# Antibody substitutions against UPF0213 protein VNG_2274C

The target is UPF0213 protein VNG_2274C: MHHVYVIECSDGTYYTGYTTDVQRRVAEHNAGDGAKYTRGRTPVTLRHTESFDSKSEAMRREYRIKQLSRAQKEALF

The starting antibody Fv, numbered sequentially along each chain: VH: QVQLVESGGGLVKPGGSLRLSCVSSGFTISKSEISWVRQAPGGGLEWVANIYVKIGFSYYVDSVKGRFTSSRDNTKNSLFLQLNSLRAEDTGIYYCTRSYGDDFNWGQGTLVTVSS VL: DVVLTQSPLSLPVILGQPASISCRSSQSFVLGDGDAFLNWFQQRPGQSPRRLIYKASELDSGVPERFSGSGSGTDFTLEISRVEAEDVGIYYCMQELVELYTFGQGTKVEIK

Predicted structure:
């Protein structure tokens, strides 16, 4: 199963990512082993997930969510 | 079996309005990307609108922004495209399409003719 | 906006011979592990389009194996290994990544 997720960082900004295990990935972010962007912006809080049977569709969705404005991302929540 | 059926096309004068319908079956509309694509007479295909059903947000091609508005009726598994302030260049066959996972489907199209 | 340029725009073909259509894009559709979000559609006379190829090279369900797609980055090709009479129509490439999605101009395939 493939997942796209949006987390809220400690500074109130959002980060969109891809993973096969959302709980593990959020824990990686909070341990400082996640993305460069989220280092120094912990703790992070999970705000949105979407699940797909296909990795390529999850990655396409991740790309498209990254194009959304802040207000449009918040409408996903 | 996935089906998409468009209706609501017709002949209208410039400045007039039409409401197109896309009635669908065989899928959950909120899990799909639904879009409108049009084709001018003798012309190519143009992507007109992409509908993010869950968040109520739609992208539109610049030439129709402010004139075309999408809406939905989830109880009837239907999407609508309201065409306002129609121009001659809006003439064409309007298709609804569905994208979900690796699936992509087209309706049969509905003809919109804008002529004085 | 992403521009897709097809060549040729008109392609007379001979039954049983191969045919090839090119699509070039103004920007890449390759993400992550190399998947490209480039589709090929066929529109027979008087019909709705149907998809032949997705992700540049994947054959859609029910599409004959004589159709194939290739390419990555900005250059893509649709091939018909042996043209049949039913292959007459207009072929479009389309990118399904950057909003709004865009089509190529179309290539008209006719039997010579």

All structures and effects here are computed predictions, unverified by experiment.

## 1. Heavy chain (HC) position 57

Problem: HC Phe57, in CDR-H2, rests against the target's Gln72. What does serine do in its place?

Solution: The predicted effect is negative, and the starting design remains the baseline. The mutant has no reliable pose; serine may offer too little packing surface.

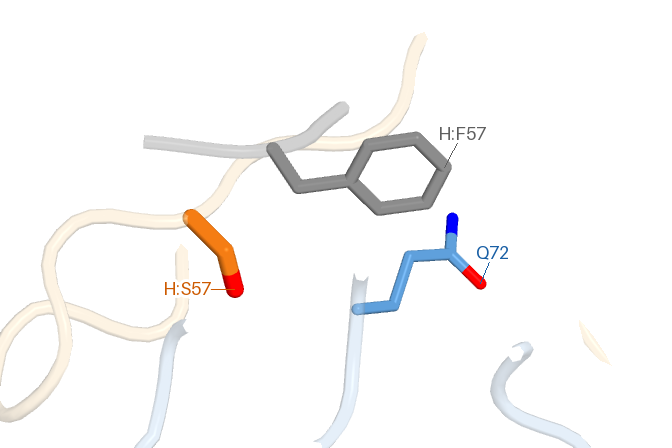
Serine (orange) in place of HC Phe57 (gray), with target Gln72 (blue). Here and below, any dashes link polar atoms that lie close in one sampled model; the text counts only contacts that most of the models share.

## 2. Light chain (LC) position 96

Problem: LC Glu96, in CDR-L3, meets target Arg60 through packing, a salt bridge and a backbone hydrogen bond. What about asparagine in its place?

Solution: It is predicted to boost binding, and this mutant becomes the baseline. Only the backbone bond survives, so the contacts leave the gain unexplained.

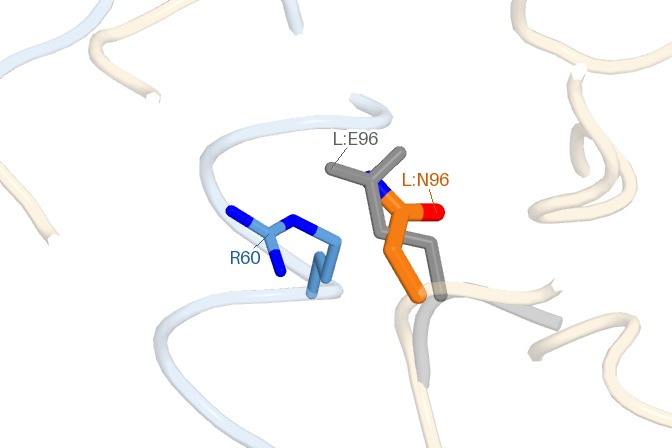
Asparagine in place of LC Glu96, with target Arg60.

## 3. HC position 33

Problem: HC Glu33, in CDR-H1, forms salt bridges with target Arg60 and Arg64. How does glutamine fare in its place?

Solution: The predicted effect is strongly negative, with no dependable pose. Glutamine has similar reach but no charge, which suggests that the salt bridges matter.

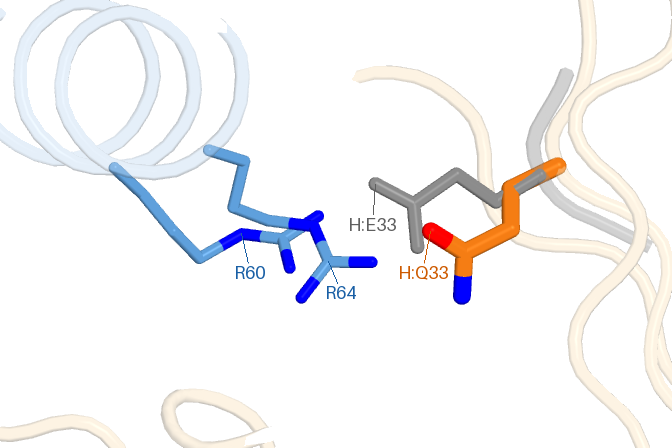
Glutamine in place of HC Glu33, overlaid on the baseline pose with target Arg60 and Arg64.

## 4. LC position 31

Problem: LC Leu31, in CDR-L1, lies against target Met59 and Tyr63. What follows from lysine in its place?

Solution: Lysine is predicted to diminish binding sharply, and the pose becomes uncertain. A positive charge probably suits this hydrophobic patch poorly.

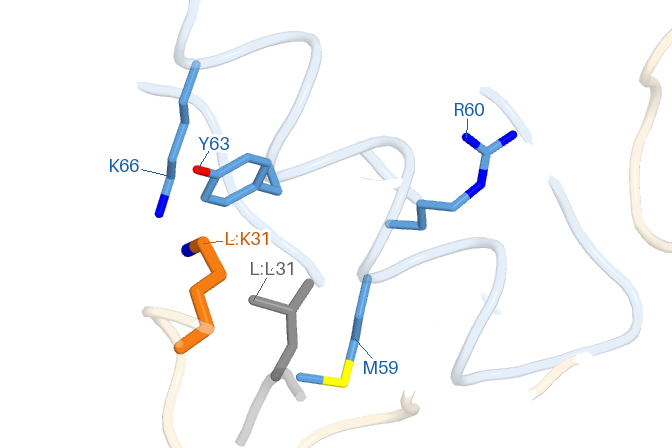
Lysine in place of LC Leu31, overlaid on the baseline pose with target Met59, Arg60, Tyr63 and Lys66.

## 5. HC position 55 and LC position 96

Problem: HC Ile55, in CDR-H2, touches target Leu68, Ala75 and Leu76, while LC Asn96 makes its backbone bond to target Arg60. What about threonine in place of Ile55 with glutamate in place of Asn96?

Solution: The predicted effect is neutral, so the baseline stays. Threonine keeps only Leu76, and glutamate adds packing against Arg60. HC Asn50 gains a hydrogen bond to target Arg64, while LC Glu99 loses its salt bridge there. These changes may cancel.

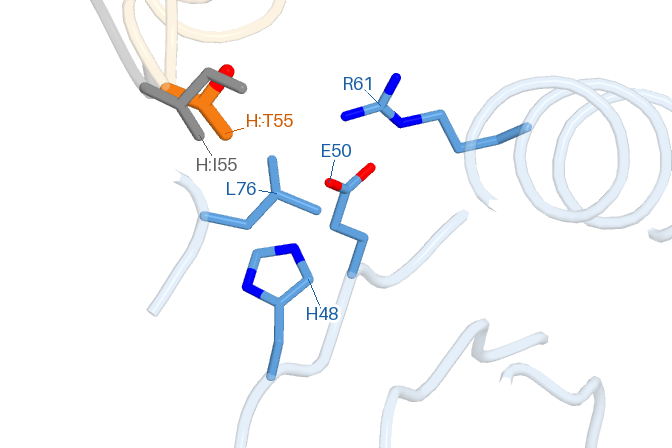
Threonine in place of HC Ile55, with the baseline overlaid on the new pose and target His48, Glu50, Arg61 and Leu76.

## 6. HC position 101

Problem: HC Gly101, in CDR-H3, grazes target Glu57. What does alanine do in its place?

Solution: Predicted binding hardly moves, and glycine stays. The contact remains marginal, perhaps because one methyl group adds little reach.

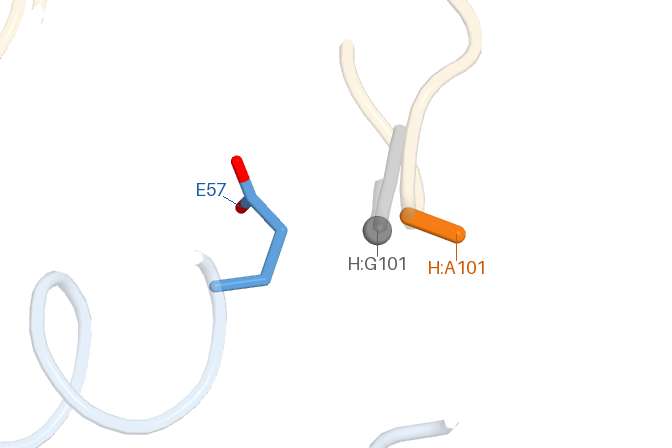
Alanine in place of HC Gly101, with target Glu57.

## 7. LC position 98

Problem: LC Val98, in CDR-L3, only brushes target Tyr63. How does isoleucine fare in its place?

Solution: The predicted effect is negligible, and valine stays. Isoleucine sits just as loosely, suggesting a peripheral position, although LC Leu31 loses contact with target Met59.

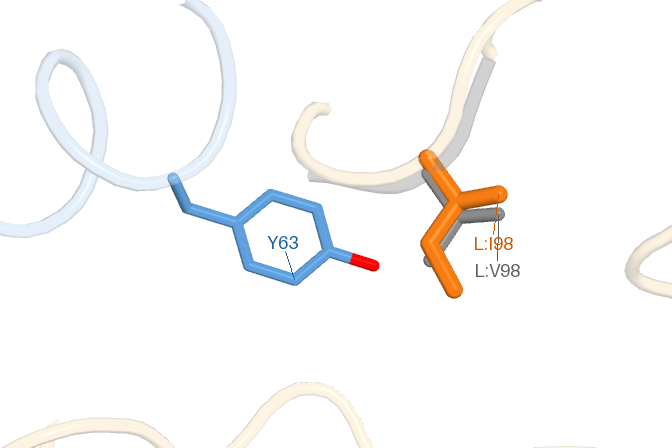
Isoleucine in place of LC Val98, with target Tyr63.

## 8. LC position 101

Problem: LC Tyr101, in CDR-L3, hydrogen-bonds to target Arg60 and Arg64 and leans on the latter. What happens with tryptophan in its place?

Solution: This substitution is predicted to diminish binding. Tryptophan finds no lasting contact, LC Leu31 leaves target Met59, and LC Asp35 loses its hydrogen bond to target Ser56. The larger ring, lacking a hydroxyl, may fit poorly beside the arginines.

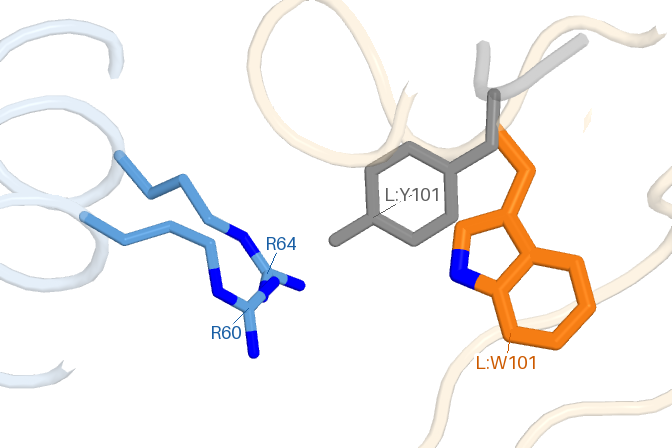
Tryptophan in place of LC Tyr101, with target Arg60 and Arg64.

## 9. LC position 97

Problem: LC Leu97, in CDR-L3, nestles against target Arg60 and Tyr63 and makes a backbone hydrogen bond to target Arg64. What about threonine in its place?

Solution: The predicted effect is strongly negative, and no trustworthy pose emerges. A shorter, more polar side chain probably cannot supply leucine's packing.

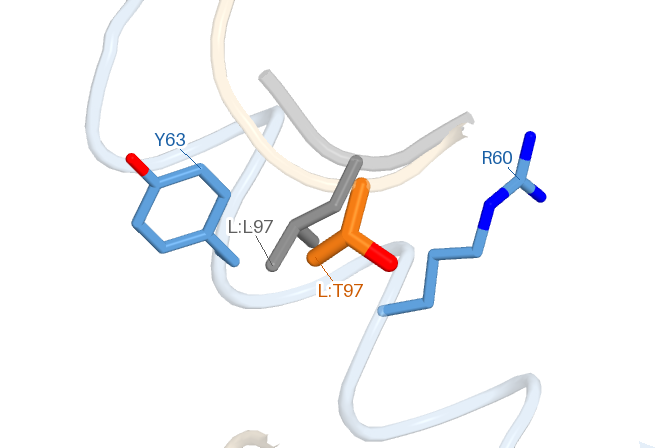
Threonine in place of LC Leu97, with target Arg60 and Tyr63.

## 10. HC positions 33 and 52

Problem: HC Glu33 bridges target Arg60 and Arg64, while HC Tyr52, in CDR-H2, hydrogen-bonds to Arg64 and touches target Leu68. What follows from aspartate in place of Glu33 with phenylalanine in place of Tyr52?

Solution: The pair is predicted to diminish binding greatly, leaving the pose unresolved. Aspartate may fall short of the arginines, and phenylalanine lacks the hydroxyl, but their effects cannot be separated.

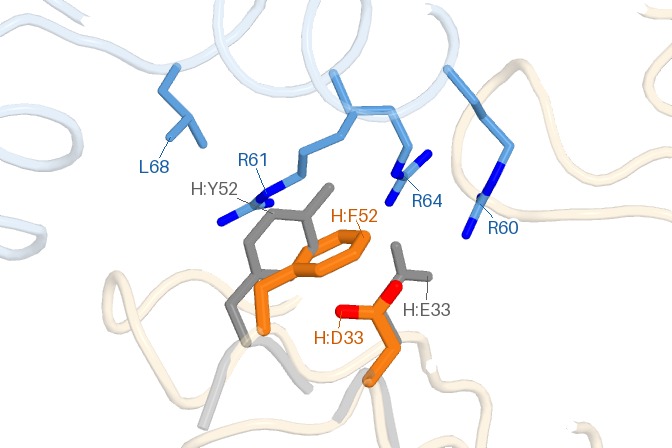
Aspartate in place of HC Glu33 and phenylalanine in place of HC Tyr52, overlaid on the baseline pose with target Arg60, Arg61, Arg64 and Leu68.

## 11. LC position 101

Problem: LC Tyr101 hydrogen-bonds to target Arg60 and Arg64, its ring against the latter. What does serine do in its place?

Solution: The predicted effect is strongly positive, making this the new baseline. Serine keeps the bond to Arg64, and LC Asn96 adds a backbone bond there. HC Phe57 takes over target Leu76 as HC Ile55 leaves it and Ala75. HC Tyr59 reaches target Leu68, and HC Asp102 escapes the like charge of target Glu57. Removing bulk probably lets the interface settle differently.

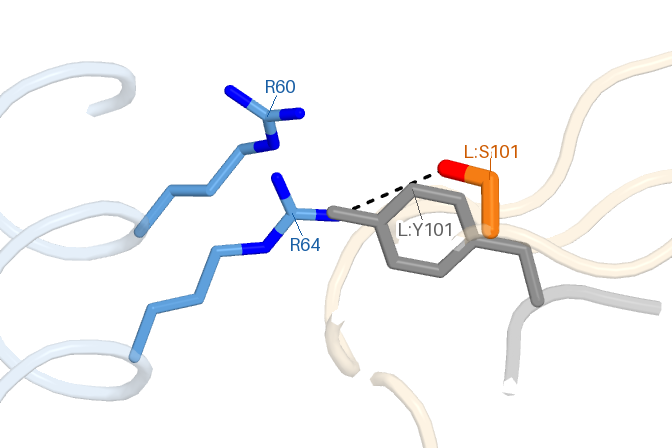
Serine in place of LC Tyr101, with target Arg60 and Arg64.

## 12. HC position 57 and LC position 97

Problem: HC Phe57 now covers target Ala75 and Leu76, while LC Leu97 contacts target Arg60, Tyr63 and Arg64. What about tyrosine in place of Phe57 with asparagine in place of Leu97?

Solution: The predicted effect is strongly negative. Tyrosine keeps its packing and adds hydrogen bonds to the backbone of both partners, and further bonds form to target Ser56, Glu57 and Arg64. However, asparagine retains only Tyr63, and LC Leu31 loses target Met59. The earlier threonine mutant points to losing Leu97 as the likelier cause, though neither substitution is isolated.

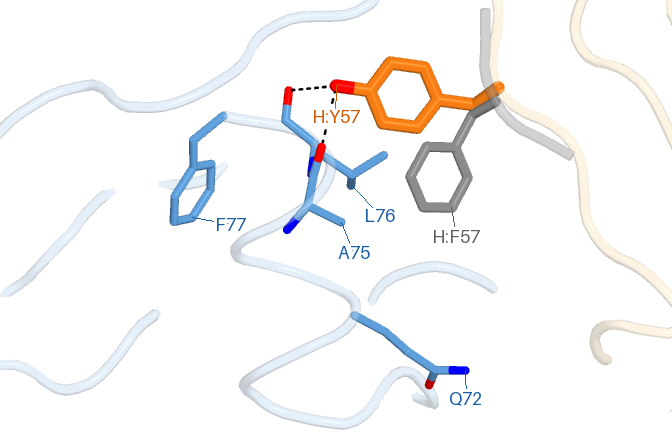
Tyrosine in place of HC Phe57, with target Gln72, Ala75, Leu76 and Phe77.

## 13. HC position 52

Problem: HC Tyr52 now lies along target Arg61 and hydrogen-bonds to target Arg64. How does leucine fare in its place?

Solution: Predicted binding is essentially unchanged, and tyrosine stays. Leucine only skims Arg61, and HC Tyr59 loses target Leu68. The bond to Arg64 appears dispensable here.

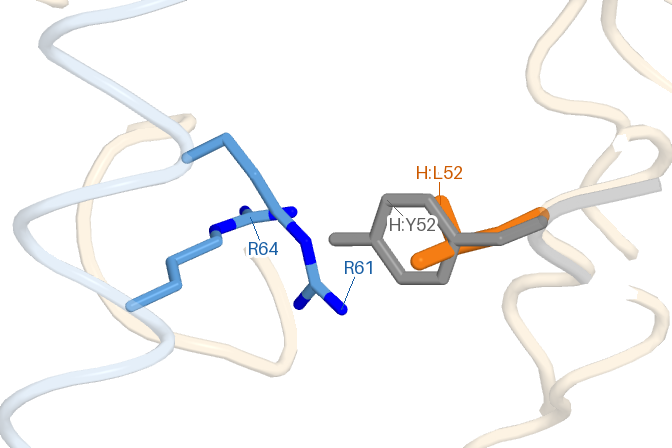
Leucine in place of HC Tyr52, with target Arg61 and Arg64.

## 14. HC position 52

Problem: What happens with glutamine in place of HC Tyr52, the same neighbor of target Arg61 and Arg64?

Solution: Glutamine is predicted to diminish binding. It still packs against Arg61 and, like leucine, lacks the Arg64 bond. Contacts alone do not explain the difference; the site may prefer hydrophobic bulk.

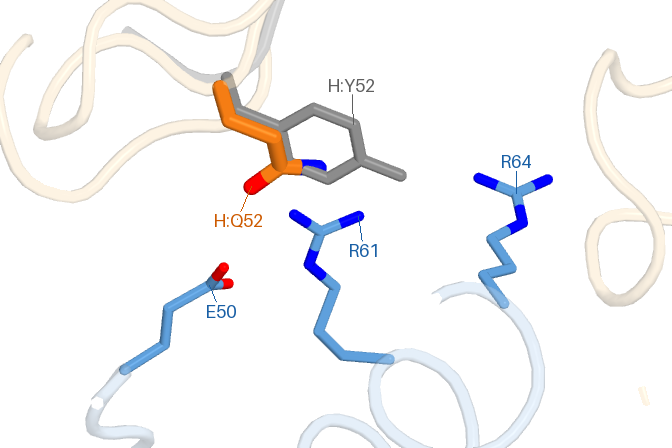
Glutamine in place of HC Tyr52, with target Glu50, Arg61 and Arg64.

## 15. HC positions 100 and 101

Problem: In CDR-H3, HC Tyr100 hydrogen-bonds to target Asp53, and HC Gly101 grazes target Glu57. What about leucine in place of Tyr100 with isoleucine in place of Gly101?

Solution: The pair is predicted to boost binding and becomes the baseline. Both residues press against Glu57; isoleucine also makes a backbone bond to it and touches target Ser56 and Arg60. HC Lys31 gains a salt bridge with Asp53. The added packing plausibly outweighs LC Leu97 leaving Arg60 and LC Ser101 losing its bond to target Arg64, but neither substitution earns the credit alone.

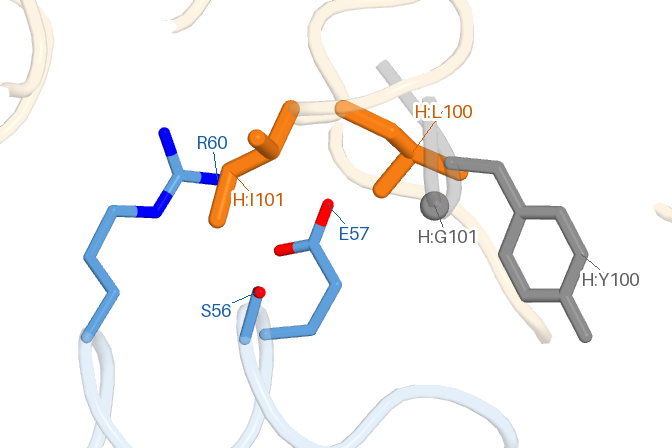
Leucine in place of HC Tyr100 and isoleucine in place of HC Gly101, with the baseline overlaid on the new pose and target Ser56, Glu57 and Arg60.

## 16. HC position 57

Problem: HC Phe57 rests on target Ala75 and Leu76. What does threonine do in its place?

Solution: The predicted effect is neutral, and phenylalanine stays. Threonine keeps Leu76, perhaps through the methyl group that serine lacks, although serine was tried in a different baseline.

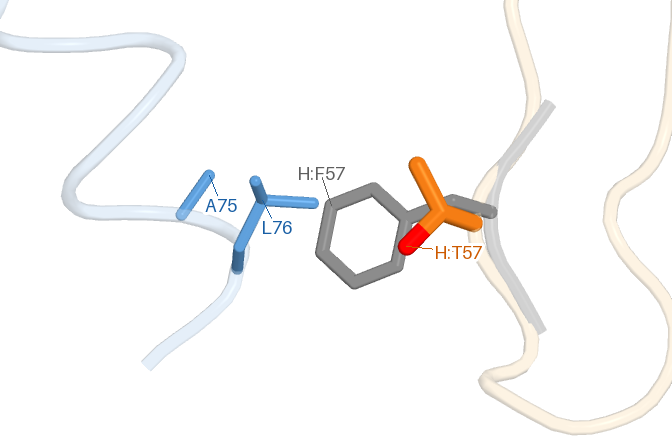
Threonine in place of HC Phe57, with target Ala75 and Leu76.

## What the target wants

The best design is mutant 15, carrying HC Leu100 and Ile101 with LC Asn96 and Ser101. Its modelled interface is confident, and its predicted binding is far better than at the start.

Its sequence is: VH: QVQLVESGGGLVKPGGSLRLSCVSSGFTISKSEISWVRQAPGGGLEWVANIYVKIGFSYYVDSVKGRFTSSRDNTKNSLFLQLNSLRAEDTGIYYCTRSLIDDFNWGQGTLVTVSS VL: DVVLTQSPLSLPVILGQPASISCRSSQSFVLGDGDAFLNWFQQRPGQSPRRLIYKASELDSGVPERFSGSGSGTDFTLEISRVEAEDVGIYYCMQNLVELSTFGQGTKVEIK

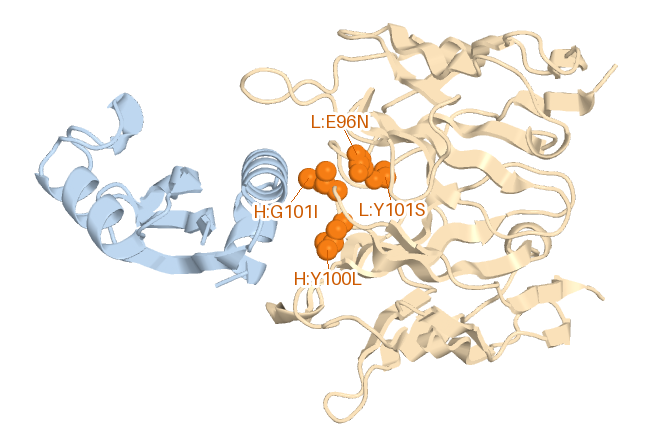
The final complex, with the target pale blue, the binder pale orange and the substituted side chains as orange spheres.

The predictions favor a binder built around the target helix bearing Arg60 and Arg64. HC Glu33 pairs with both arginines and LC Glu99 with Arg64, while LC Asn96 adds backbone bonds to both. Hydrophobic side chains flank this charged center: LC Leu31 and Leu97 at the target's Met59 and Tyr63 patch, and HC Leu100 and Ile101 together around target Glu57. A small serine suits LC 101. HC 52 accepts tyrosine or leucine, and HC 57 phenylalanine or threonine.

The predictions argue against neutralizing HC Glu33, placing lysine at LC 31, shortening LC Leu97 to a polar residue, or putting a large ring at LC 101. Glutamine at HC 52 and, in the starting design, serine at HC 57 are also disfavored.